# An antibody Fv against a Meloidogyne NTF2-related export protein

Target, the NTF2-related export protein from Meloidogyne: MAYNTNFDQVGQAFIAHYYSKFDVPDVAARTAGLTDLYDADLSFMTFEGTPVRGRAAILEKFGSLQFRSIQHAITMTDCQPLPDGSILVTVIGQLKTDDDPVNSFNHCFVLKPNTTGSFYISNEIFRLILH

Starting Fv, heavy and light variable domains: VH: QVELVQSGAEVKKPGESLKISCKGSGYIFIFYLIGWVRQAPGKGLEWMGIINLALDDTRYSPSFQGQVTISADKSISTAYLQWSSLKASDTAMYYCARLTRGDDADVALYWGQGTLVTVSS VL: DIALTQPASVSGSPGQSITISCTGTSSDIGDLDYISWYQQHPGKAPKLMIYEVSKRPSGVSNRFSGSKSGNTASLTISGLQAEDEADYYCSSFDDSLLSAVFGGGTKLTVL

Structure prediction before any mutation:
């Protein structure tokens, strides 16, 4: 059991990639671009308080979101190594969908290496900050 | 779209050095492992070794330990396979493969197009 | 270390089912839980057909199926078609050594 010394490089590369694949207008392209990041069974997302388990359900949730345009503007990304080689990633930013008011958000991830060392999203929490 | 593009075919003489490349695009390069596979003419596939980019760790199959060097340049998303002194028996097709998450273990879902290396006097 | 043994060749007629075997040595029977199967046409890179014994990647026909019994994994191709003529390799990944091995390959001929 060992900390990943490249945790910040991994986390920052992940965040840049994640939103580049999420912030596309075509829903099919969005889900296709994110598919490889999730595990079929082990990925667990809580989206605005609703738990969603597994790749298929998570991608279905993303496909059900009702907007035609979306942009995440990242204010800050913080990464921490965990004892099992996993990486905690936290994001604070602003989200704009269509012509809606801009809202702040918090987005958290745990990136977990599988037994051979490739990463996947094991945990994810997304919250809009509506104050 | 995930893509692995390998360097072009090589014709070399015994004793010469060689470094071939495999450039990944369309994915988070540091997230995954890259494996190298050899196929001698008319023969089967052989795993040569695997590099874990996040840990800077390279593992070689026993028959290839000390025979080749596997490395990467993460800044340009490129993995390398290198010989310091080629032998005629190194004549083969060489593939890179990105190991992709399965449910419990990685699998080689994405492959480069191959690099033919011919070593002859 | 595990060695994977495959028949050198198998053949079948269009529309039939065929099975290709992959037998592991007794020393590493557990490695058969991570058996993958690759198809290779002449001059082409291998293509993953089956992983983790019986799972199909997206885009692979359900005519391809995998199974195991004891220390033998099997690839079954139903409804055999001319384009199935290729070399087929089984492979096992050893998580503890972070290494892999291929079987010797099986040439499938469609008569």
């Amino acid at each position: 059991m060992a900390y990943n010394t490249n945790f910040d490089q991994v986390g920052q590369a992940f965040i840049a990639h994640y939103y580049s694949k999420f912030d596309v207008p075509d829903v099919a392209a969005r889900t296709a671009g994110l598919t490889d990041l999730y595990d079929a069974d082990l990925s667990f997302m809580t989206f605005e308080g609703t738990p969603v388990r597994g790749r298929a359900a998570i991608l279905e949730k993303f496909g059900s979101l009702q907007f035609r345009s979306i942009q995440h503007a990242i204010t800050m990304t913080d990464c921490q190594p965990l004892p099992d080689g996993s990486i905690l990633v936290t994001v604070i930013g602003q989200l704009k969908t269509d012509d809606d008011p801009v809202n702040s958000f918090n987005h958290c991830f745990v990136l977990k290496p599988n037994t051979t060392g490739s990463f996947y999203i094991s945990n994810e929490i997304f919250r809009l900050i509506l104050h | 779209q995930v893509e692995l593009v390998q360097s072009g075919a090589e014709v070399k003489k015994p004793g010469e050095s060689l470094k071939i490349s495999c450039k990944g695009s369309g994915y988070i390069f540091i997230f995954y492992l890259i494996g190298w596979v050899r196929q001698a003419p008319g023969k089967g596939l052989e795993w040569m070794g695997i590099i874990n980019l996040a840990l800077d760790d390279t593992r070689y199959s026993p028959s290839f330990q000390g025979q080749v060097t596997i490395s990467a340049d993460k800044s340009i998303s490129t993995a390398y396979l290198q010989w310091s002194s080629l032998k005629a028996s190194d004549t083969a097709m060489y593939y890179c493969a990105r190991l992709t998450r399965g449910d419990d273990a990685d699998v080689a879902l994405y492959w480069g197009q191959g690099t033919l290396v011919t070593v002859s006097s | 270390d595990i060695a994977l043994t495959q028949p050198a060749s198998v053949s079948g007629s269009p529309g039939q089912s065929i099975t290709i075997s992959c037998t592991g040595t007794s020393s590493d029977i557990g490695d058969l839980d991570y058996i993958s199967w690759y198809q290779q046409h002449p001059g082409k890179a291998p293509k993953l057909m089956i992983y983790e014994v019986s799972k199909r990647p997206s885009g692979v026909s359900n005519r391809f199926s995998g199974s195991k019994s004891g220390n033998t994994a099997s690839l079954t191709i139903s409804g055999l078609q001319a384009e199935d003529e290729a070399d087929y390799y089984c492979s096992s990944f050893d998580d503890s050594l972070l290494s892999a091995v291929f079987g010797g390959g099986t040439k499938l001929t469609v008569l």

The site has a helical face, including target Gln9, Val10, Ala13, Phe14, His17 and Leu37, beside strand residues Leu111 and Phe119. A polar turn runs from target Asn114 to Ser118, and Asn4 and Asn6 lie in a loop near the target's N-terminus.

Numbering is sequential along each chain, and binder residues are marked heavy or light. Each variant is built on and compared with the baseline, the best design up to that point. All structures and binding changes come from computational prediction of each variant's interface, and none is measured.

## The polar turn and the helical face

Heavy D106L replaces a CDR-H3 aspartate that hydrogen-bonds to target Asn114, Thr116 and Ser118. In the complex, this is predicted to be an affinity-reducing change, and it is not kept. The variant cannot be placed reliably on the target, plausibly because a leucine side chain offers the turn no hydrogen-bonding partner.

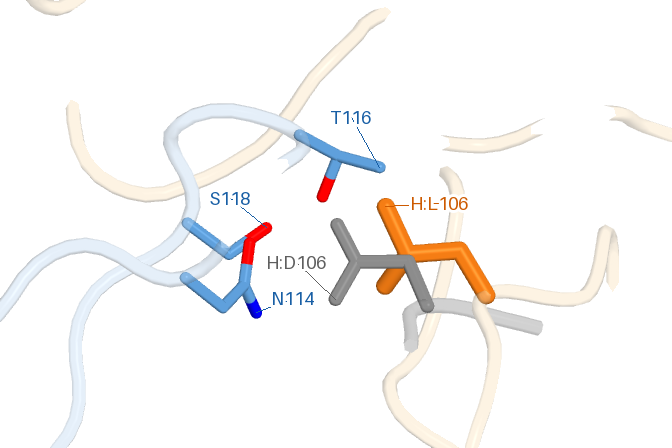
Heavy D106L beside target Asn114, Thr116 and Ser118, with the old side chain gray, the new one orange and target residues blue. Only one of the repeated predictions is pictured each time, with dashes for its possible hydrogen bonds; some don't hold up in repeat predictions, and the text doesn't count them.

Heavy Y27Q/I28N alters CDR-H1, where Tyr27 grazes target His17 and Ile28 rests against target Ala13, Phe14 and His17. Under this pair, predicted binding is far worse, and the baseline stands. No dependable binding mode emerges. Losing the isoleucine's nonpolar contact is a likely cause, though neither mutation is tested alone.

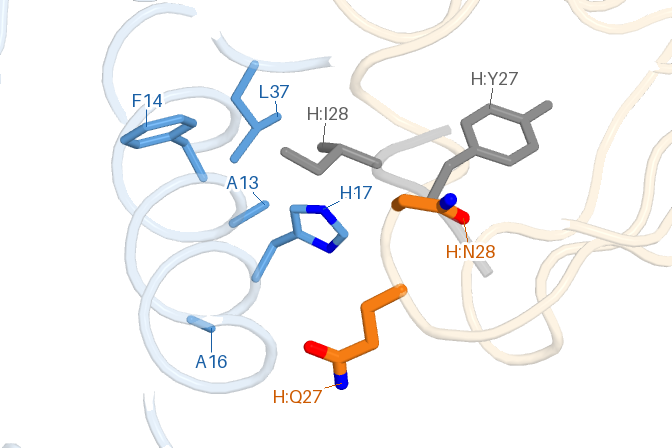
Heavy Y27Q/I28N with target Ala13, Phe14 and His17.

## The surface around target Phe119

Heavy L55F changes a CDR-H2 leucine that only just reaches target Asn4. With this mutation, predicted binding improves, and the variant becomes the baseline. The phenylalanine lies against target Asn4, Gly85, Pro113 and Phe119, suggesting that its broad ring covers surface the leucine leaves open. Elsewhere, heavy Asn52 gains a hydrogen bond to the target Thr116 backbone, the heavy Ala54 backbone bonds to target Asn4, and heavy Lys74 meets target Gln9.

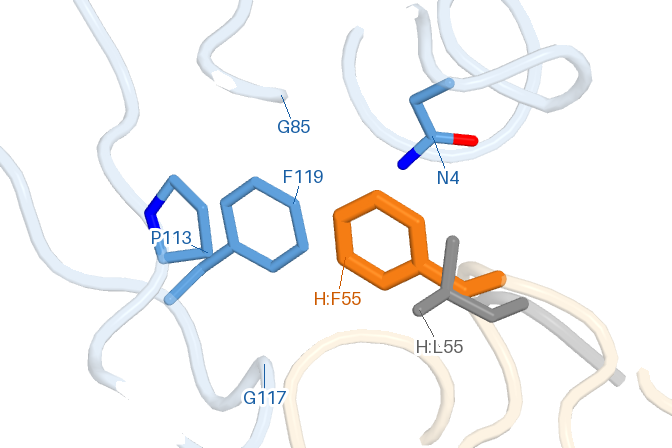
Heavy L55F with target Asn4, Gly85, Pro113 and Phe119.

Heavy F31Y/D106G spans two loops. In CDR-H1, Phe31 sits among target Val10, Phe14, Leu111 and Phe119 and shares a backbone hydrogen bond with the last, while heavy Asp106 bonds to the polar turn. The pair is modelled as a strongly affinity-reducing change and is set aside. Its placement is uncertain. A hydroxyl may be costly to bury in this nonpolar pocket, and glycine gives up the aspartate's side-chain bonds, but the effects cannot be separated.

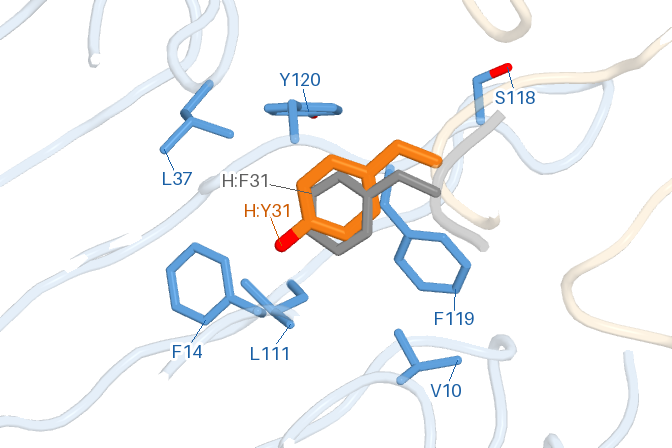
Heavy F31Y, overlaid on the baseline pose, among target Val10, Phe14, Leu37, Leu111 and Phe119.

Heavy F55H exchanges the ring that covers target Asn4, Gly85, Pro113 and Phe119 for an imidazole. Under this mutation, computed binding is worse, so phenylalanine stays. Histidine retains only the Asn4 contact, and heavy Asn52 loses its bond to target Thr116. Taken with the leucine result, this suggests that the patch suits a side chain both broad and nonpolar.

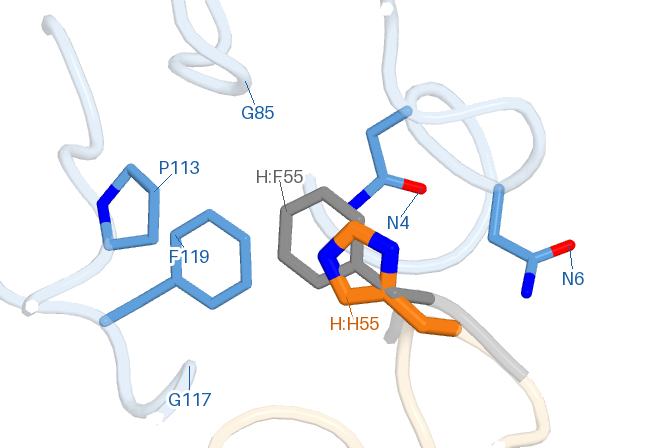
Heavy F55H with target Asn4, Gly85, Pro113 and Phe119.

## The helix at CDR-H1 and the turn at CDR-H3

Heavy I30L/L99I swaps isomers at CDR-H1 Ile30, which lies on target Gln9 and Val10, and CDR-H3 Leu99, which brushes target Ser118. With the pair, modelled binding improves, and both mutations enter the baseline. Heavy Leu30 keeps the same partners, and heavy Ile99 skims target Thr116. Heavy Lys74 gains a hydrogen bond to target Asn6, while heavy Asn52, Ala54 and Arg101 lose contacts with target Thr116, Asn4 and Asp39, respectively. These shifts do not clearly explain the gain or assign it to either mutation.

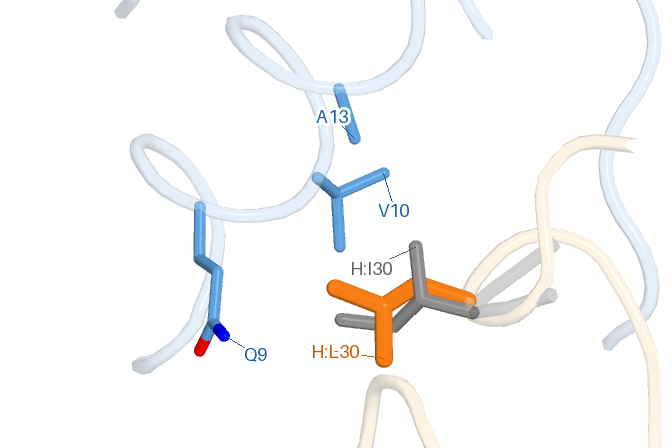
Heavy I30L with target Gln9, Val10 and Ala13.

Heavy L30Y/R101H replaces the leucine on target Gln9 and Val10 and a CDR-H3 arginine resting against target Asn114. The variant is predicted to reduce affinity and is dropped. Both new residues keep those partners, and the histidine adds a hydrogen bond to Asn114. Heavy Ala54 regains its backbone bond to target Asn4, while heavy Lys74 loses its bond to target Asn6. Tyrosine's bulk or the lost positive charge could be responsible, but the contacts leave this open.

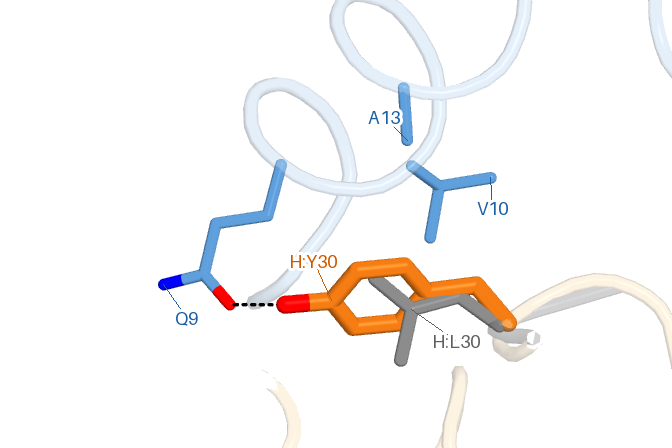
Heavy L30Y with target Gln9, Val10 and Ala13.

Heavy A54I/R101W again changes the arginine on target Asn114, along with a CDR-H2 alanine that touches target Phe119 and bonds through its backbone to target Asn6. Under these mutations, binding is expected to be far worse, and neither is kept. The complex has no reliable arrangement. Either the branched isoleucine or the rigid indole may crowd the interface.

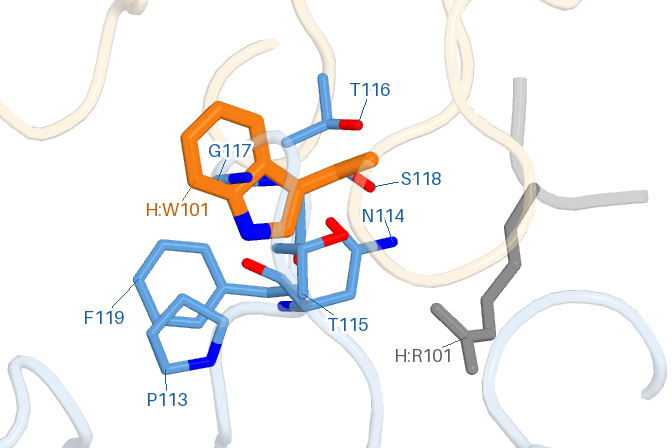
Heavy R101W, overlaid on the baseline pose, beside target Pro113 through Phe119.

Heavy L30D puts a carboxylate in place of the leucine that contacts target Gln9 and Val10. With it, predicted binding weakens sharply, and leucine remains. No trustworthy pose results. Aspartate probably pays to shed water against the valine while offering little nonpolar surface in return.

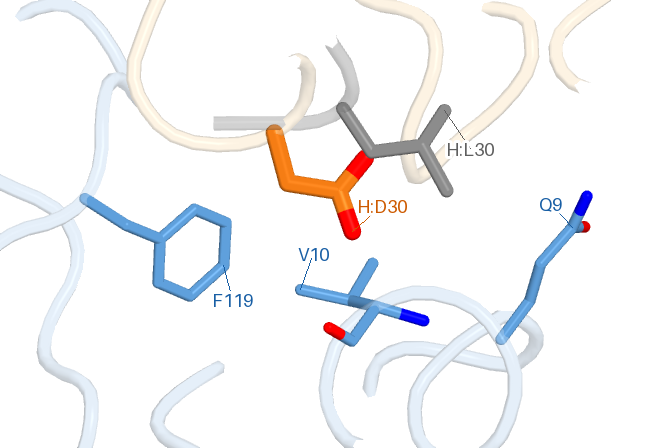
Heavy L30D, overlaid on the baseline pose, with target Gln9, Val10 and Phe119.

Heavy G26N/I28T changes a CDR-H1 glycine at the edge of target His17 and the isoleucine on target Ala13, Phe14 and His17. This is computed to be a strongly affinity-reducing change, leaving the baseline as it is. Threonine keeps the isoleucine's partners, and asparagine lightly touches target His17 and Lys21. Heavy Tyr32 and Ala54 even gain hydrogen bonds, to target Asp36 and Asn4 respectively, so the contacts do not account for the loss. Both variants with a polar residue at heavy 28 fare badly, which hints at a need for nonpolar bulk, although each carries a second mutation.

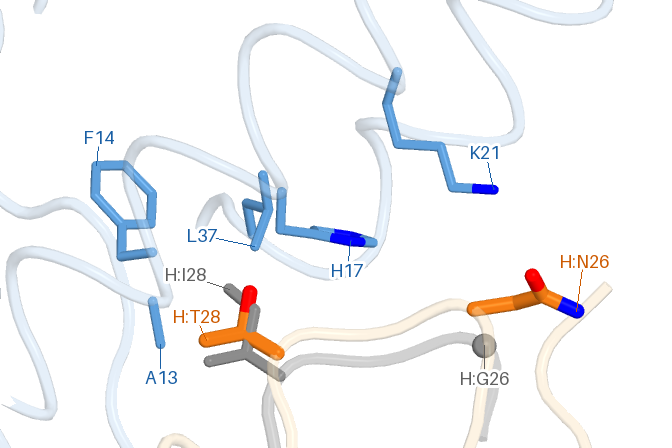
Heavy G26N/I28T with target Ala13, Phe14, His17 and Lys21.

## CDR-H3 and CDR-L3 around the turn

Heavy I99S shortens a side chain that makes only glancing contact with target Thr116. Under this mutation, predicted binding is essentially unaffected, and the baseline keeps isoleucine. Serine hydrogen-bonds to target Ser118, heavy Asn52 bonds to the target Thr116 backbone, and heavy Arg101 reaches target Tyr38 and Asp39. The new polar contacts may simply repay the cost of displacing water.

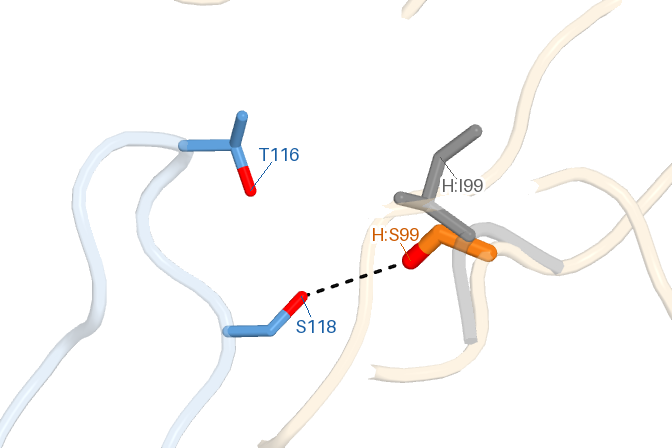
Heavy I99S with target Thr116 and Ser118.

Light D95T replaces a CDR-L3 aspartate that hydrogen-bonds to target Thr115 and leans on Thr116. With threonine, modelled binding holds about steady, and the mutation is not carried forward. The new residue only grazes those partners, suggesting that the aspartate's bond contributes little overall.

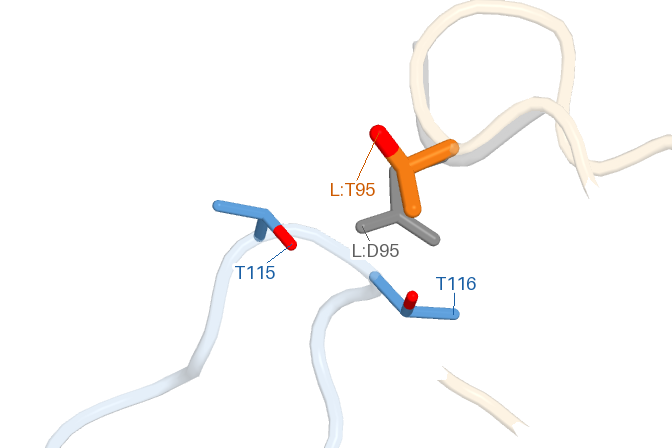
Light D95T with target Thr115 and Thr116.

Heavy D104E lengthens a CDR-H3 aspartate that has no consistent contact with the target. The change is predicted to be roughly affinity-neutral, so aspartate stays. Glutamate likewise finds no lasting partner, and the conserved charge probably explains why little changes.

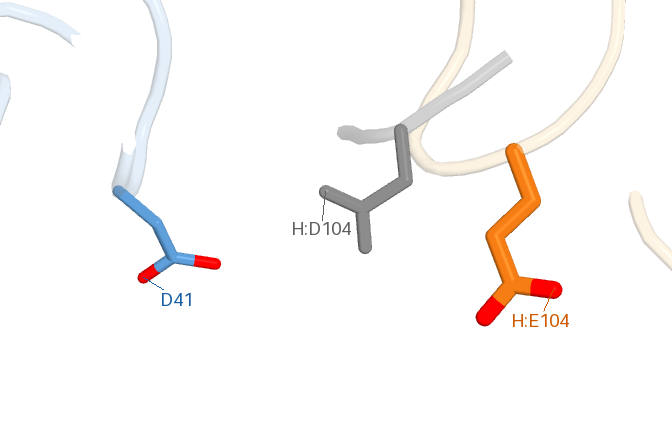
Heavy D104E with target Asp41.

Light L98F places an aromatic ring where a CDR-L3 leucine sits against target Thr116. Under this mutation, computed binding is worse, and leucine is retained. Phenylalanine makes no stable contact, although heavy Asn52 and Tyr110 gain hydrogen bonds to target Thr116 and Asp36, respectively. The flat ring may fit this spot less well than a flexible aliphatic side chain.

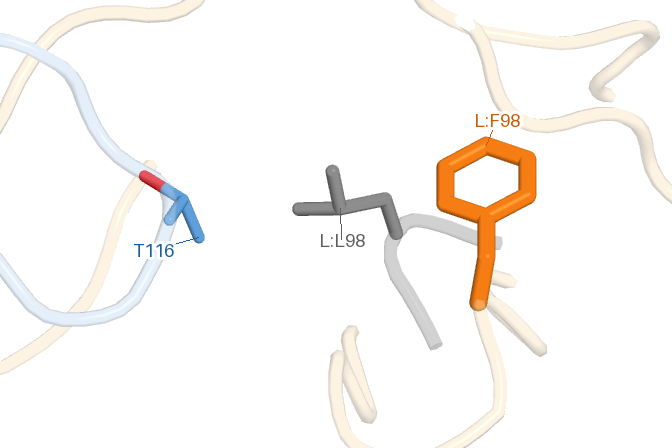
Light L98F with target Thr116.

## The heavy-chain loops across the site

Heavy F31H/L53T changes the phenylalanine enclosed by target Val10, Phe14, Leu37, Leu111 and Phe119, plus a CDR-H2 leucine that brushes target Asn6. With the pair, predicted binding weakens greatly, and the baseline is unchanged. The Fv has no well-defined position on the target. As with tyrosine, a more polar ring at heavy 31 may suit the pocket poorly, though the second mutation could contribute.

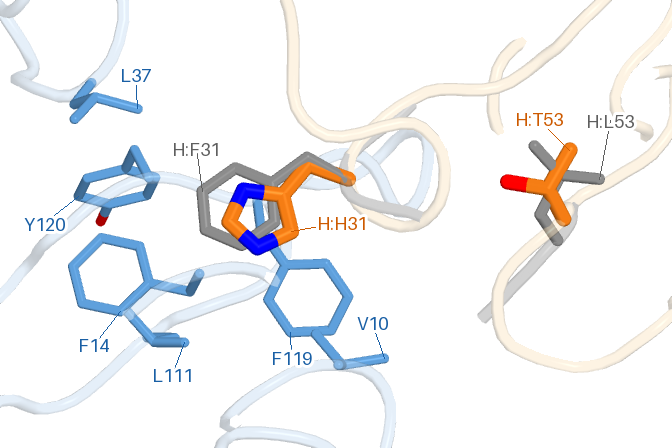
Heavy F31H/L53T, overlaid on the baseline pose, with target Val10, Phe14, Leu37, Leu111 and Phe119.

Heavy G102K adds a long, positively charged side chain at a CDR-H3 glycine with no persistent target contact. It is predicted to be an affinity-enhancing change and joins the baseline. Lysine has no steady partner either, so direct contact does not explain the gain. An effect on loop conformation or overall charge is possible.

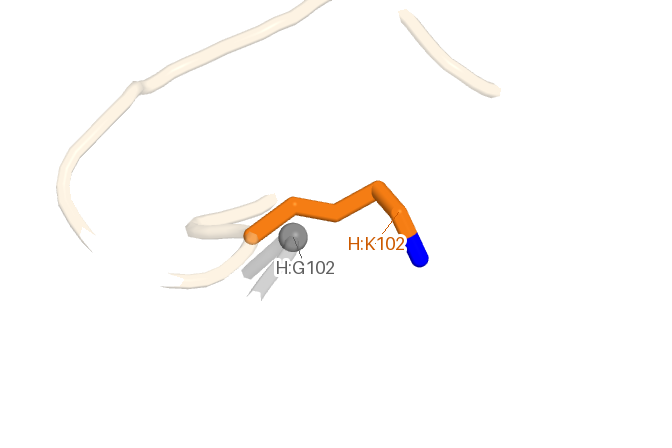
Heavy G102K, with no target residue near enough to be drawn.

## What the target wants from a binder

The best design carries heavy I30L/L55F/L99I/G102K. It is predicted to bind far better than the starting Fv, and its interface is modelled with confidence.

Its sequences are: VH: QVELVQSGAEVKKPGESLKISCKGSGYIFLFYLIGWVRQAPGKGLEWMGIINLAFDDTRYSPSFQGQVTISADKSISTAYLQWSSLKASDTAMYYCARITRKDDADVALYWGQGTLVTVSS VL: DIALTQPASVSGSPGQSITISCTGTSSDIGDLDYISWYQQHPGKAPKLMIYEVSKRPSGVSNRFSGSKSGNTASLTISGLQAEDEADYYCSSFDDSLLSAVFGGGTKLTVL

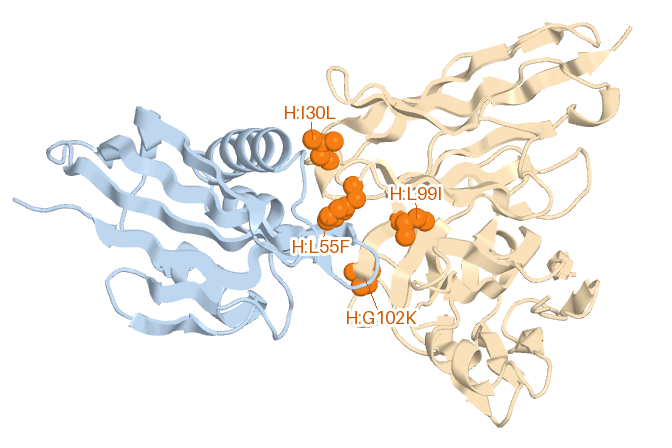
The final complex, with the target pale blue, the binder pale orange and side chains that differ from the start as orange spheres.

The predictions favor nonpolar CDR-H1 side chains against the helical face: heavy Ile28 on target Ala13, Phe14 and His17, heavy Leu30 on target Gln9 and Val10, and heavy Phe31 in the hydrophobic pocket, with its backbone bonded to target Phe119. In CDR-H2, they favor phenylalanine over leucine or histidine at heavy 55, next to a small Ala54. Heavy Ala54 and Asp56 both hydrogen-bond to target Asn6.

At the turn, the predictions favor polar partners with aliphatic support. In the best design, heavy Asp106 bonds to target Thr116, and heavy Arg101 lies along target Asn114 while bonding to Thr115 and Thr116. Heavy Leu33 and light Phe93 and Leu98 also press against target Thr116. Heavy 99, heavy 104 and light 95 tolerate the substitutions tried, and lysine is preferred to glycine at heavy 102 for reasons that remain unclear.

Single mutations argue against aspartate at heavy 30, histidine at heavy 55, leucine at heavy 106 and phenylalanine at light 98. Polar replacements at heavy 28 or 31, extra bulk at heavy 54 and rings at heavy 30 or 101 also look unfavorable, though that evidence comes only from paired mutations. Added hydrogen bonds alone are a poor guide to predicted binding on this target.